# Reading the interface between a nanobody and a bacterial endonuclease

Target, a bacterial endonuclease: MTWHLYILRCCDGSLYTGIARDLQRRLHEHNHGARGARYTRSRRPVCLAYSERFESHGEALRREHQVKRMRREQKLALIRNPGLG

Starting nanobody: QVQLVESGGGLVQAGGSLRLSCAASGRDFEYYFMAWFRQAPGKEREFVAAVSSDGITKYADSVKGRFTISRDNAKNTVFLQMNSLKPEDTAVYYCAASLRGFRFSPNDPEDYWGQGTQVTVSS

The site spans target helix residues such as Gln24 and Leu27, a strand surface including Arg9, Cys47 to Ser51 and Arg53, and the tail from Arg80 to Gly85. Numbering runs sequentially along each chain, with no antibody scheme. All structures and binding outcomes here are predictions, with no experimental measurement behind them.

Each variant is compared with its parent, the best design up to that point.

## 1. L99Y

Can a tyrosine stand in for Leu99 in the binder's CDR3?

Result: Computed binding goes down. Leucine rests against target Gln24 and Leu48 while its backbone hydrogen-bonds to Ser51. The variant cannot be placed reliably, perhaps because the ring is too bulky.

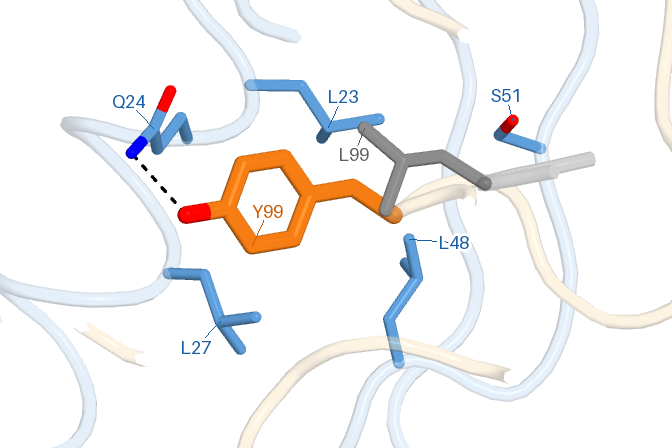
L99Y near target Gln24, Leu48 and Ser51, with the old side chain gray, the new one orange and target residues blue. Dashes in these pictures mark polar contacts in a single prediction; the description keeps to bonds found in a majority of the models.

## 2. D28N

What happens when Asp28 in CDR1 becomes a neutral amide?

Result: The variant comes out far ahead in the prediction and becomes the parent. Aspartate only grazes target Gln24, whereas asparagine lies against it and forms a hydrogen bond. An amide can both donate and accept such bonds, which probably suits glutamine.

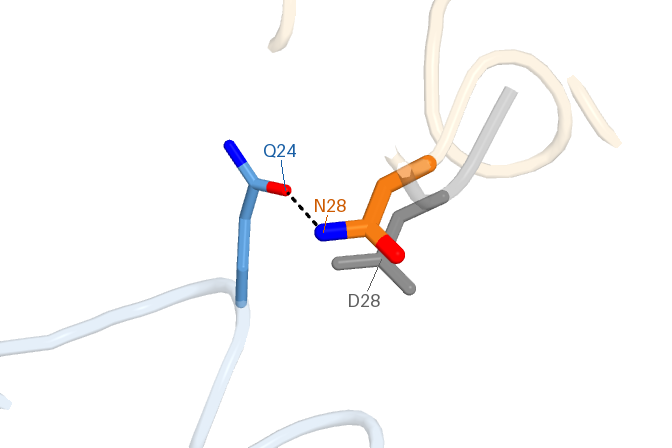
D28N beside target Gln24.

## 3. R103L

How does leucine fare in place of CDR3's Arg103?

Result: Predicted binding drops sharply. Arginine contacts target Tyr50 and hydrogen-bonds to the Ser51 backbone. Leucine's side chain cannot form that bond, which may be why no dependable binding mode emerges.

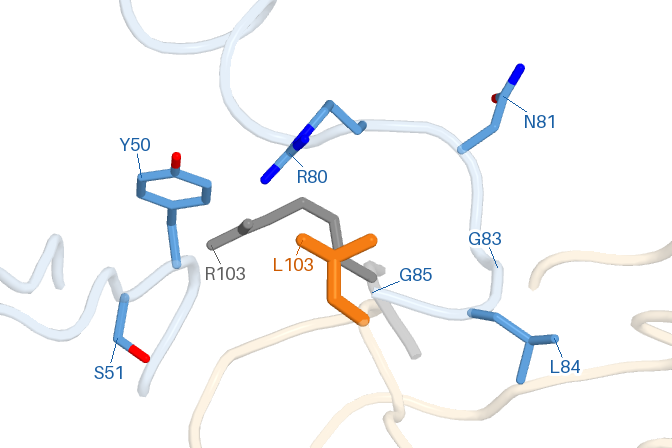
R103L with target Tyr50, Ser51 and tail residues.

## 4. F33K

Could lysine replace the aromatic Phe33 of CDR1?

Result: This change falls far behind in the prediction, leaving the complex uncertain. The ring covers target Leu48 and Ala49, a nonpolar patch where burying a charge is likely costly.

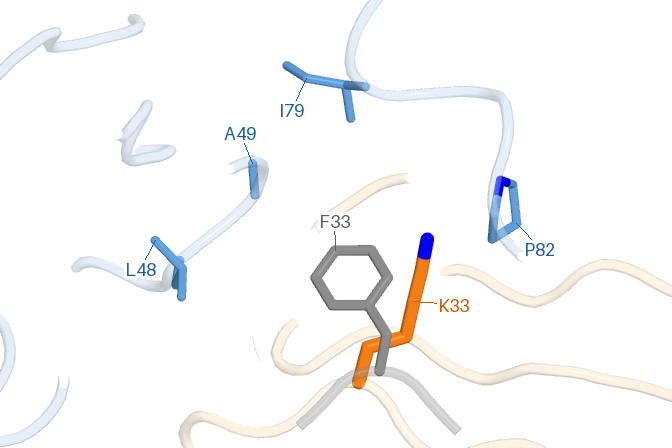
F33K near target Leu48, Ala49, Ile79 and Pro82.

## 5. R100V

What if Arg100 in CDR3 shrinks to valine?

Result: Computed binding goes down steeply. Arginine's hydrogen bond to the target's Gly85 backbone gives way to valine contacts with Leu48, Tyr50 and Ser51. Binder Asn28 loses its bond to target Gln24, Tyr31 leaves that same residue, and Phe37 leaves target Gly83, suggesting that the nanobody shifts.

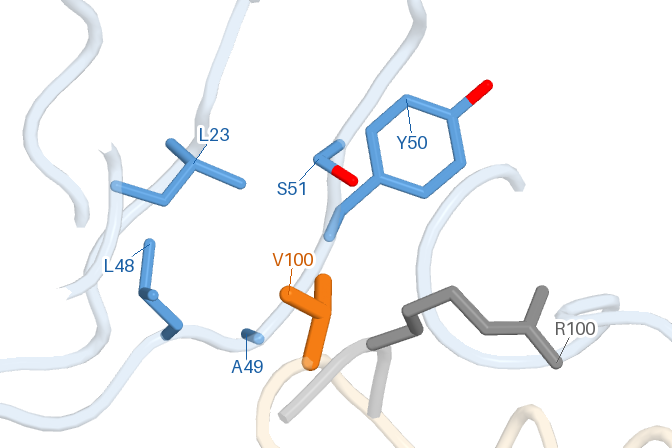
R100V near target Leu48, Tyr50 and Ser51, with the old binder laid onto the new pose.

## 6. D54T

Does threonine suit the place of Asp54 in CDR2?

Result: The prediction puts it far behind the parent. Aspartate forms a salt bridge with target Arg9 and touches Cys47. The variant has no convincing placement, plausibly because neutral threonine cannot keep the charge pair.

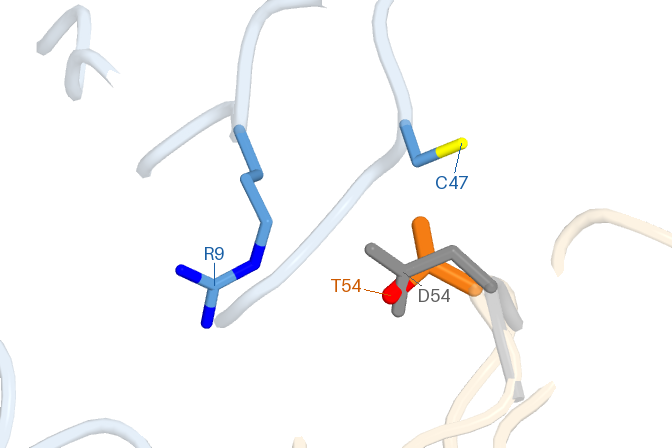
D54T near target Arg9 and Cys47, with the variant laid onto the earlier design's pose.

## 7. K58E

What follows from reversing the charge of CDR2's Lys58?

Result: Computed binding goes up greatly, and the change is carried forward. Lysine sits beside the likewise positive target Arg80; glutamate turns that likely repulsion into a salt bridge and still touches Pro82.

Elsewhere, binder Phe47 and Arg103 gain contact with target Gly83. Arg103 also leaves target Tyr50 and Ser51 and hydrogen-bonds to the Leu84 backbone.

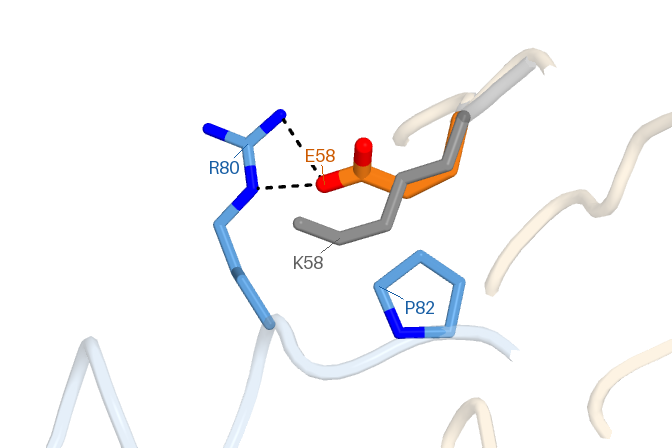
K58E with target Arg80 and Pro82.

## 8. S52A

Does removing the hydroxyl of Ser52 in CDR2 matter?

Result: Predicted binding is about level, so the parent stays. Neither serine nor alanine touches the target consistently, which fits the outcome.

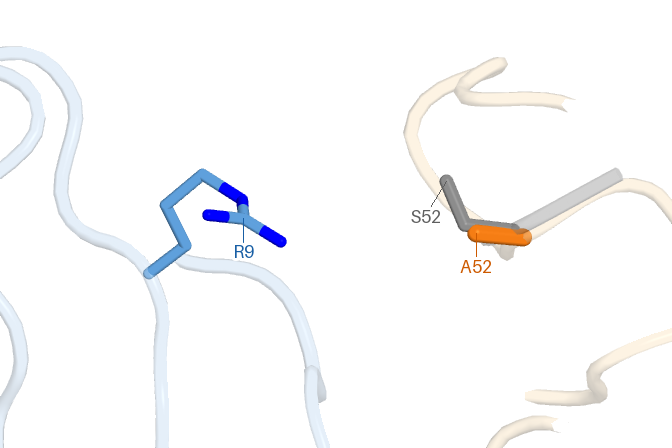
S52A with target Arg9.

## 9. D54E

Suppose binder Asp54 keeps its charge but grows by one carbon?

Result: The variant comes out behind in the prediction. Glutamate retains the bridge to target Arg9 and the Cys47 contact, but binder Ile56 no longer leans on Arg9. Taken with D54T, this suggests that both charge and length matter.

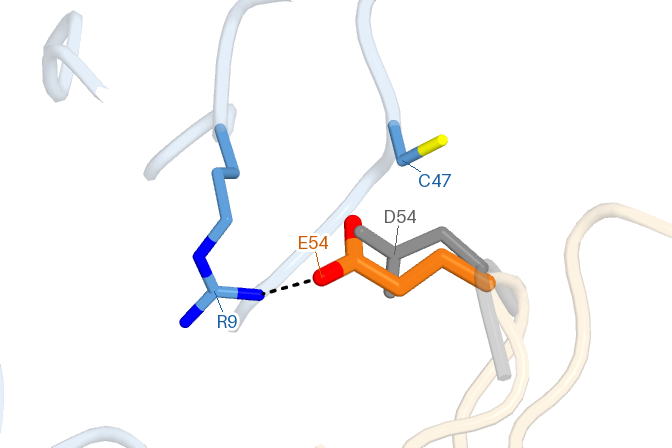
D54E beside target Arg9 and Cys47.

## 10. S53G

What does trimming CDR2's Ser53 to glycine do?

Result: Computed binding goes up, making this the new parent. Serine hydrogen-bonds to the backbone of target Leu48, while glycine has no lasting contact. The contacts do not explain the gain, though glycine's backbone freedom might relax the loop.

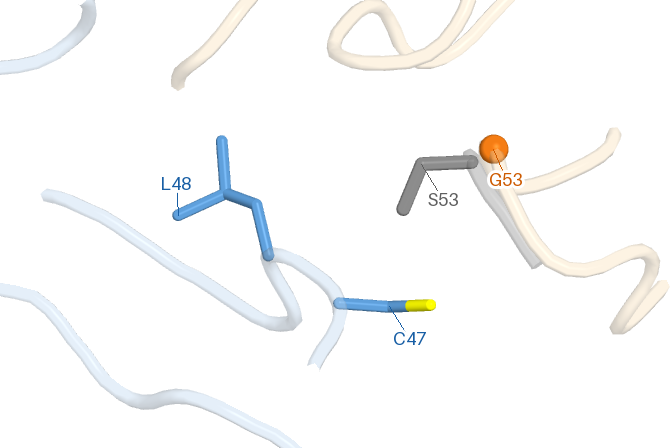
S53G near target Cys47 and Leu48.

## 11. E58D

Would a shorter acid serve at binder position 58?

Result: Aspartate trails glutamate in the prediction. It still touches target Pro82 but loses the Arg80 salt bridge, presumably for lack of reach. Binder Arg103 also loses its hydrogen bonds to the target backbone at Asn81 and Leu84.

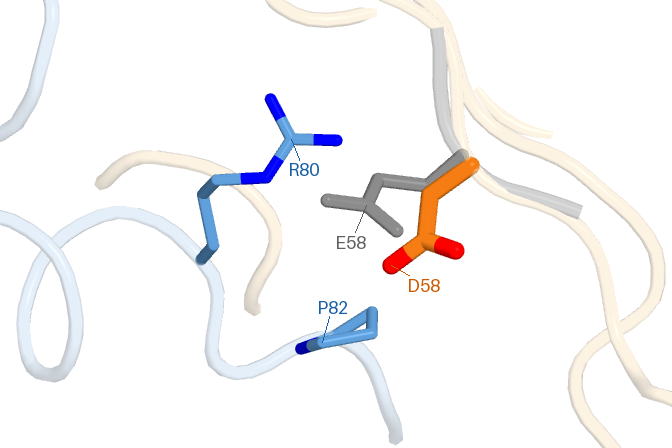
E58D with target Arg80 and Pro82.

## 12. F104A

How does the design respond when CDR3's Phe104 loses its ring?

Result: Computed binding is essentially unchanged, and the parent is kept. This residue bonds backbone to backbone with target Gly83 and Gly85, as does alanine, so the ring seems dispensable. Binder Arg45 gains contact with target Leu84, while binder Arg103 slips off Gly85.

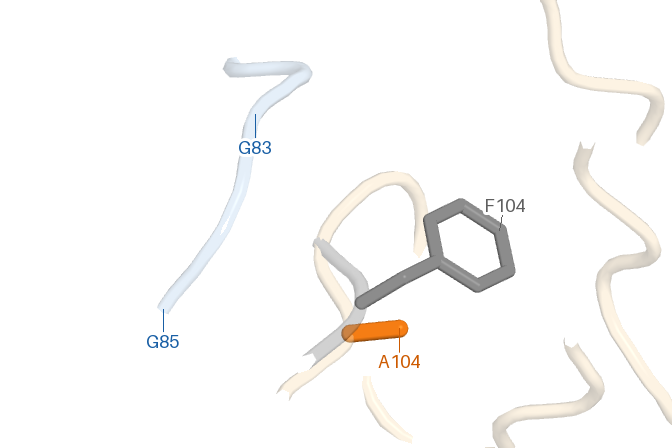
F104A alongside target Gly83 and Gly85.

## 13. R103T

What about a small polar threonine for binder Arg103?

Result: Predicted binding goes down. In this parent, arginine lies along the target's tail and bonds to the Asn81 and Leu84 backbones; threonine keeps only the Asn81 bond. Binder Arg100 and Ser105 also let go of target Gly85. Together with R103L, this points to a need for a long hydrogen-bond donor.

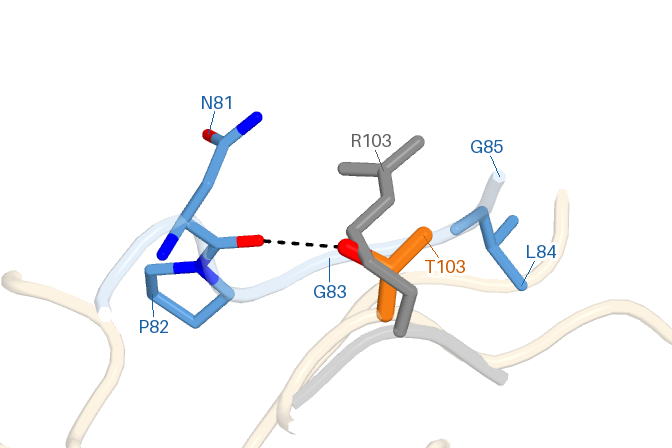
R103T with the target's tail from Asn81 to Gly85.

## 14. G101D

Can aspartate take over from Gly101 in CDR3?

Result: The variant lands far behind in the prediction, with no trustworthy arrangement of the complex. Glycine just brushes target Ala49. A charged side chain may crowd that nonpolar spot or distort the loop.

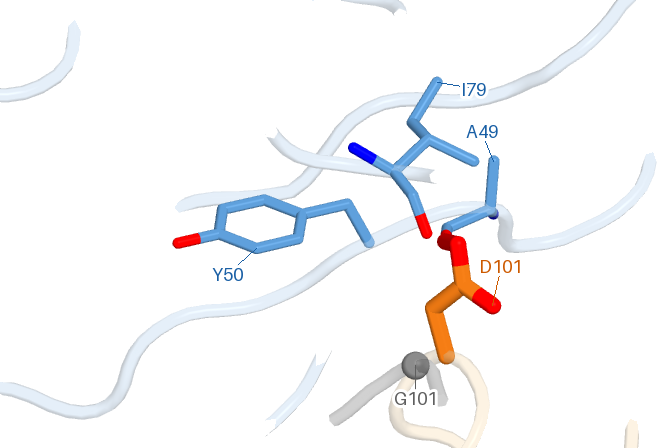
G101D near target Ala49, Tyr50 and Ile79.

## 15. Y31F

What changes if Tyr31 in CDR1 gives up its hydroxyl?

Result: The prediction is roughly a tie, and tyrosine stays. Both rings lie against target Gln24 and Leu27, and phenylalanine also reaches His28. The ring appears to matter more than the hydroxyl.

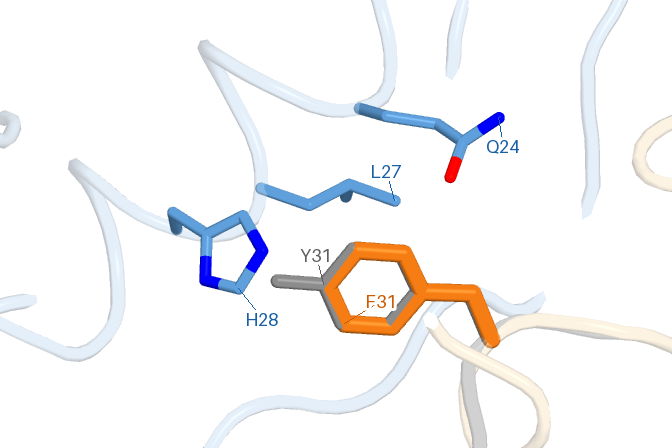
Y31F beside target Gln24, Leu27 and His28.

## 16. R100F

How does an aromatic ring do in place of binder Arg100?

Result: Computed binding falls by a wide margin. Arginine bonds to the target's Gly85 backbone despite sitting near the positive Arg53. Phenylalanine instead meets target His4, Leu23 and Arg53 and bonds backbone to backbone with Ser51. Binder Leu99 loses its own Ser51 bond and its contacts with target Leu23 and Leu48. As with valine, new nonpolar contacts seem to come at the expense of established ones.

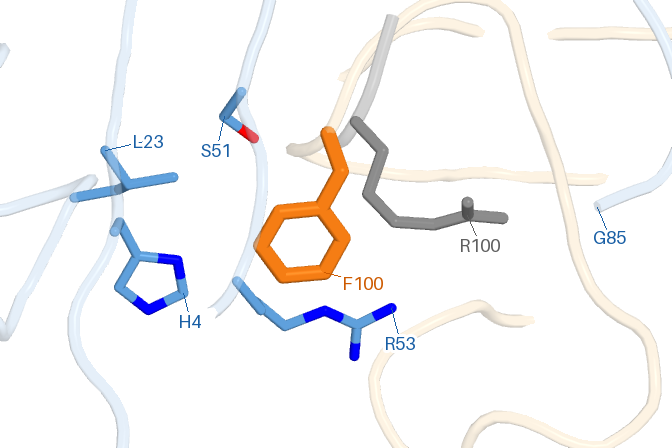
R100F among target His4, Leu23, Ser51, Arg53 and Gly85.

## What this target wants from a binder

The best design is D28N+S53G+K58E, which comes out far ahead of the starting nanobody in the prediction.

Final sequence: QVQLVESGGGLVQAGGSLRLSCAASGRNFEYYFMAWFRQAPGKEREFVAAVSGDGITEYADSVKGRFTISRDNAKNTVFLQMNSLKPEDTAVYYCAASLRGFRFSPNDPEDYWGQGTQVTVSS

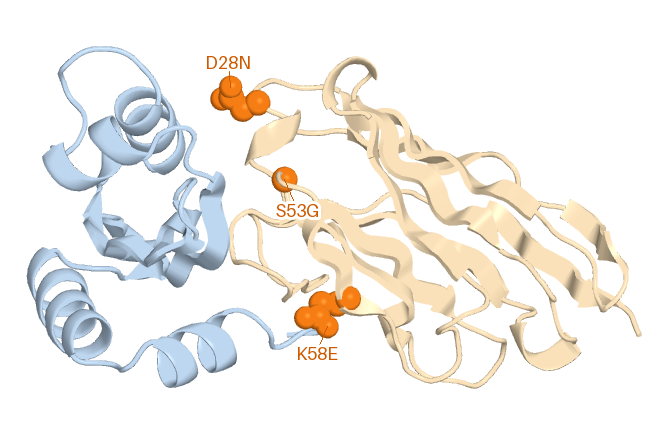
The final complex, with the target pale blue, the binder pale orange and the side chains that differ from the start as orange spheres.

The predictions favor acids of matched length in CDR2: a short Asp54 for target Arg9 and a longer Glu58 for target Arg80, with glycine at binder position 53. In CDR1 they favor an amide at 28 for target Gln24 and a nonpolar ring at 33 over target Leu48 and Ala49, while either tyrosine or phenylalanine serves at 31.

In CDR3 they prefer Leu99 against the target's helix and strand, a bare Gly101, and Arg100 and Arg103 donating hydrogen bonds to the backbone of the target's tail. That tail is also held by the binder backbone at 102 and 104 and by framework Phe37, Phe47 and Trp113, although these framework residues go untested.

The computed results argue against lysine at binder position 33 or 58, a bulky ring at 99, an acid at 101, and nonpolar or short replacements for Arg100 and Arg103.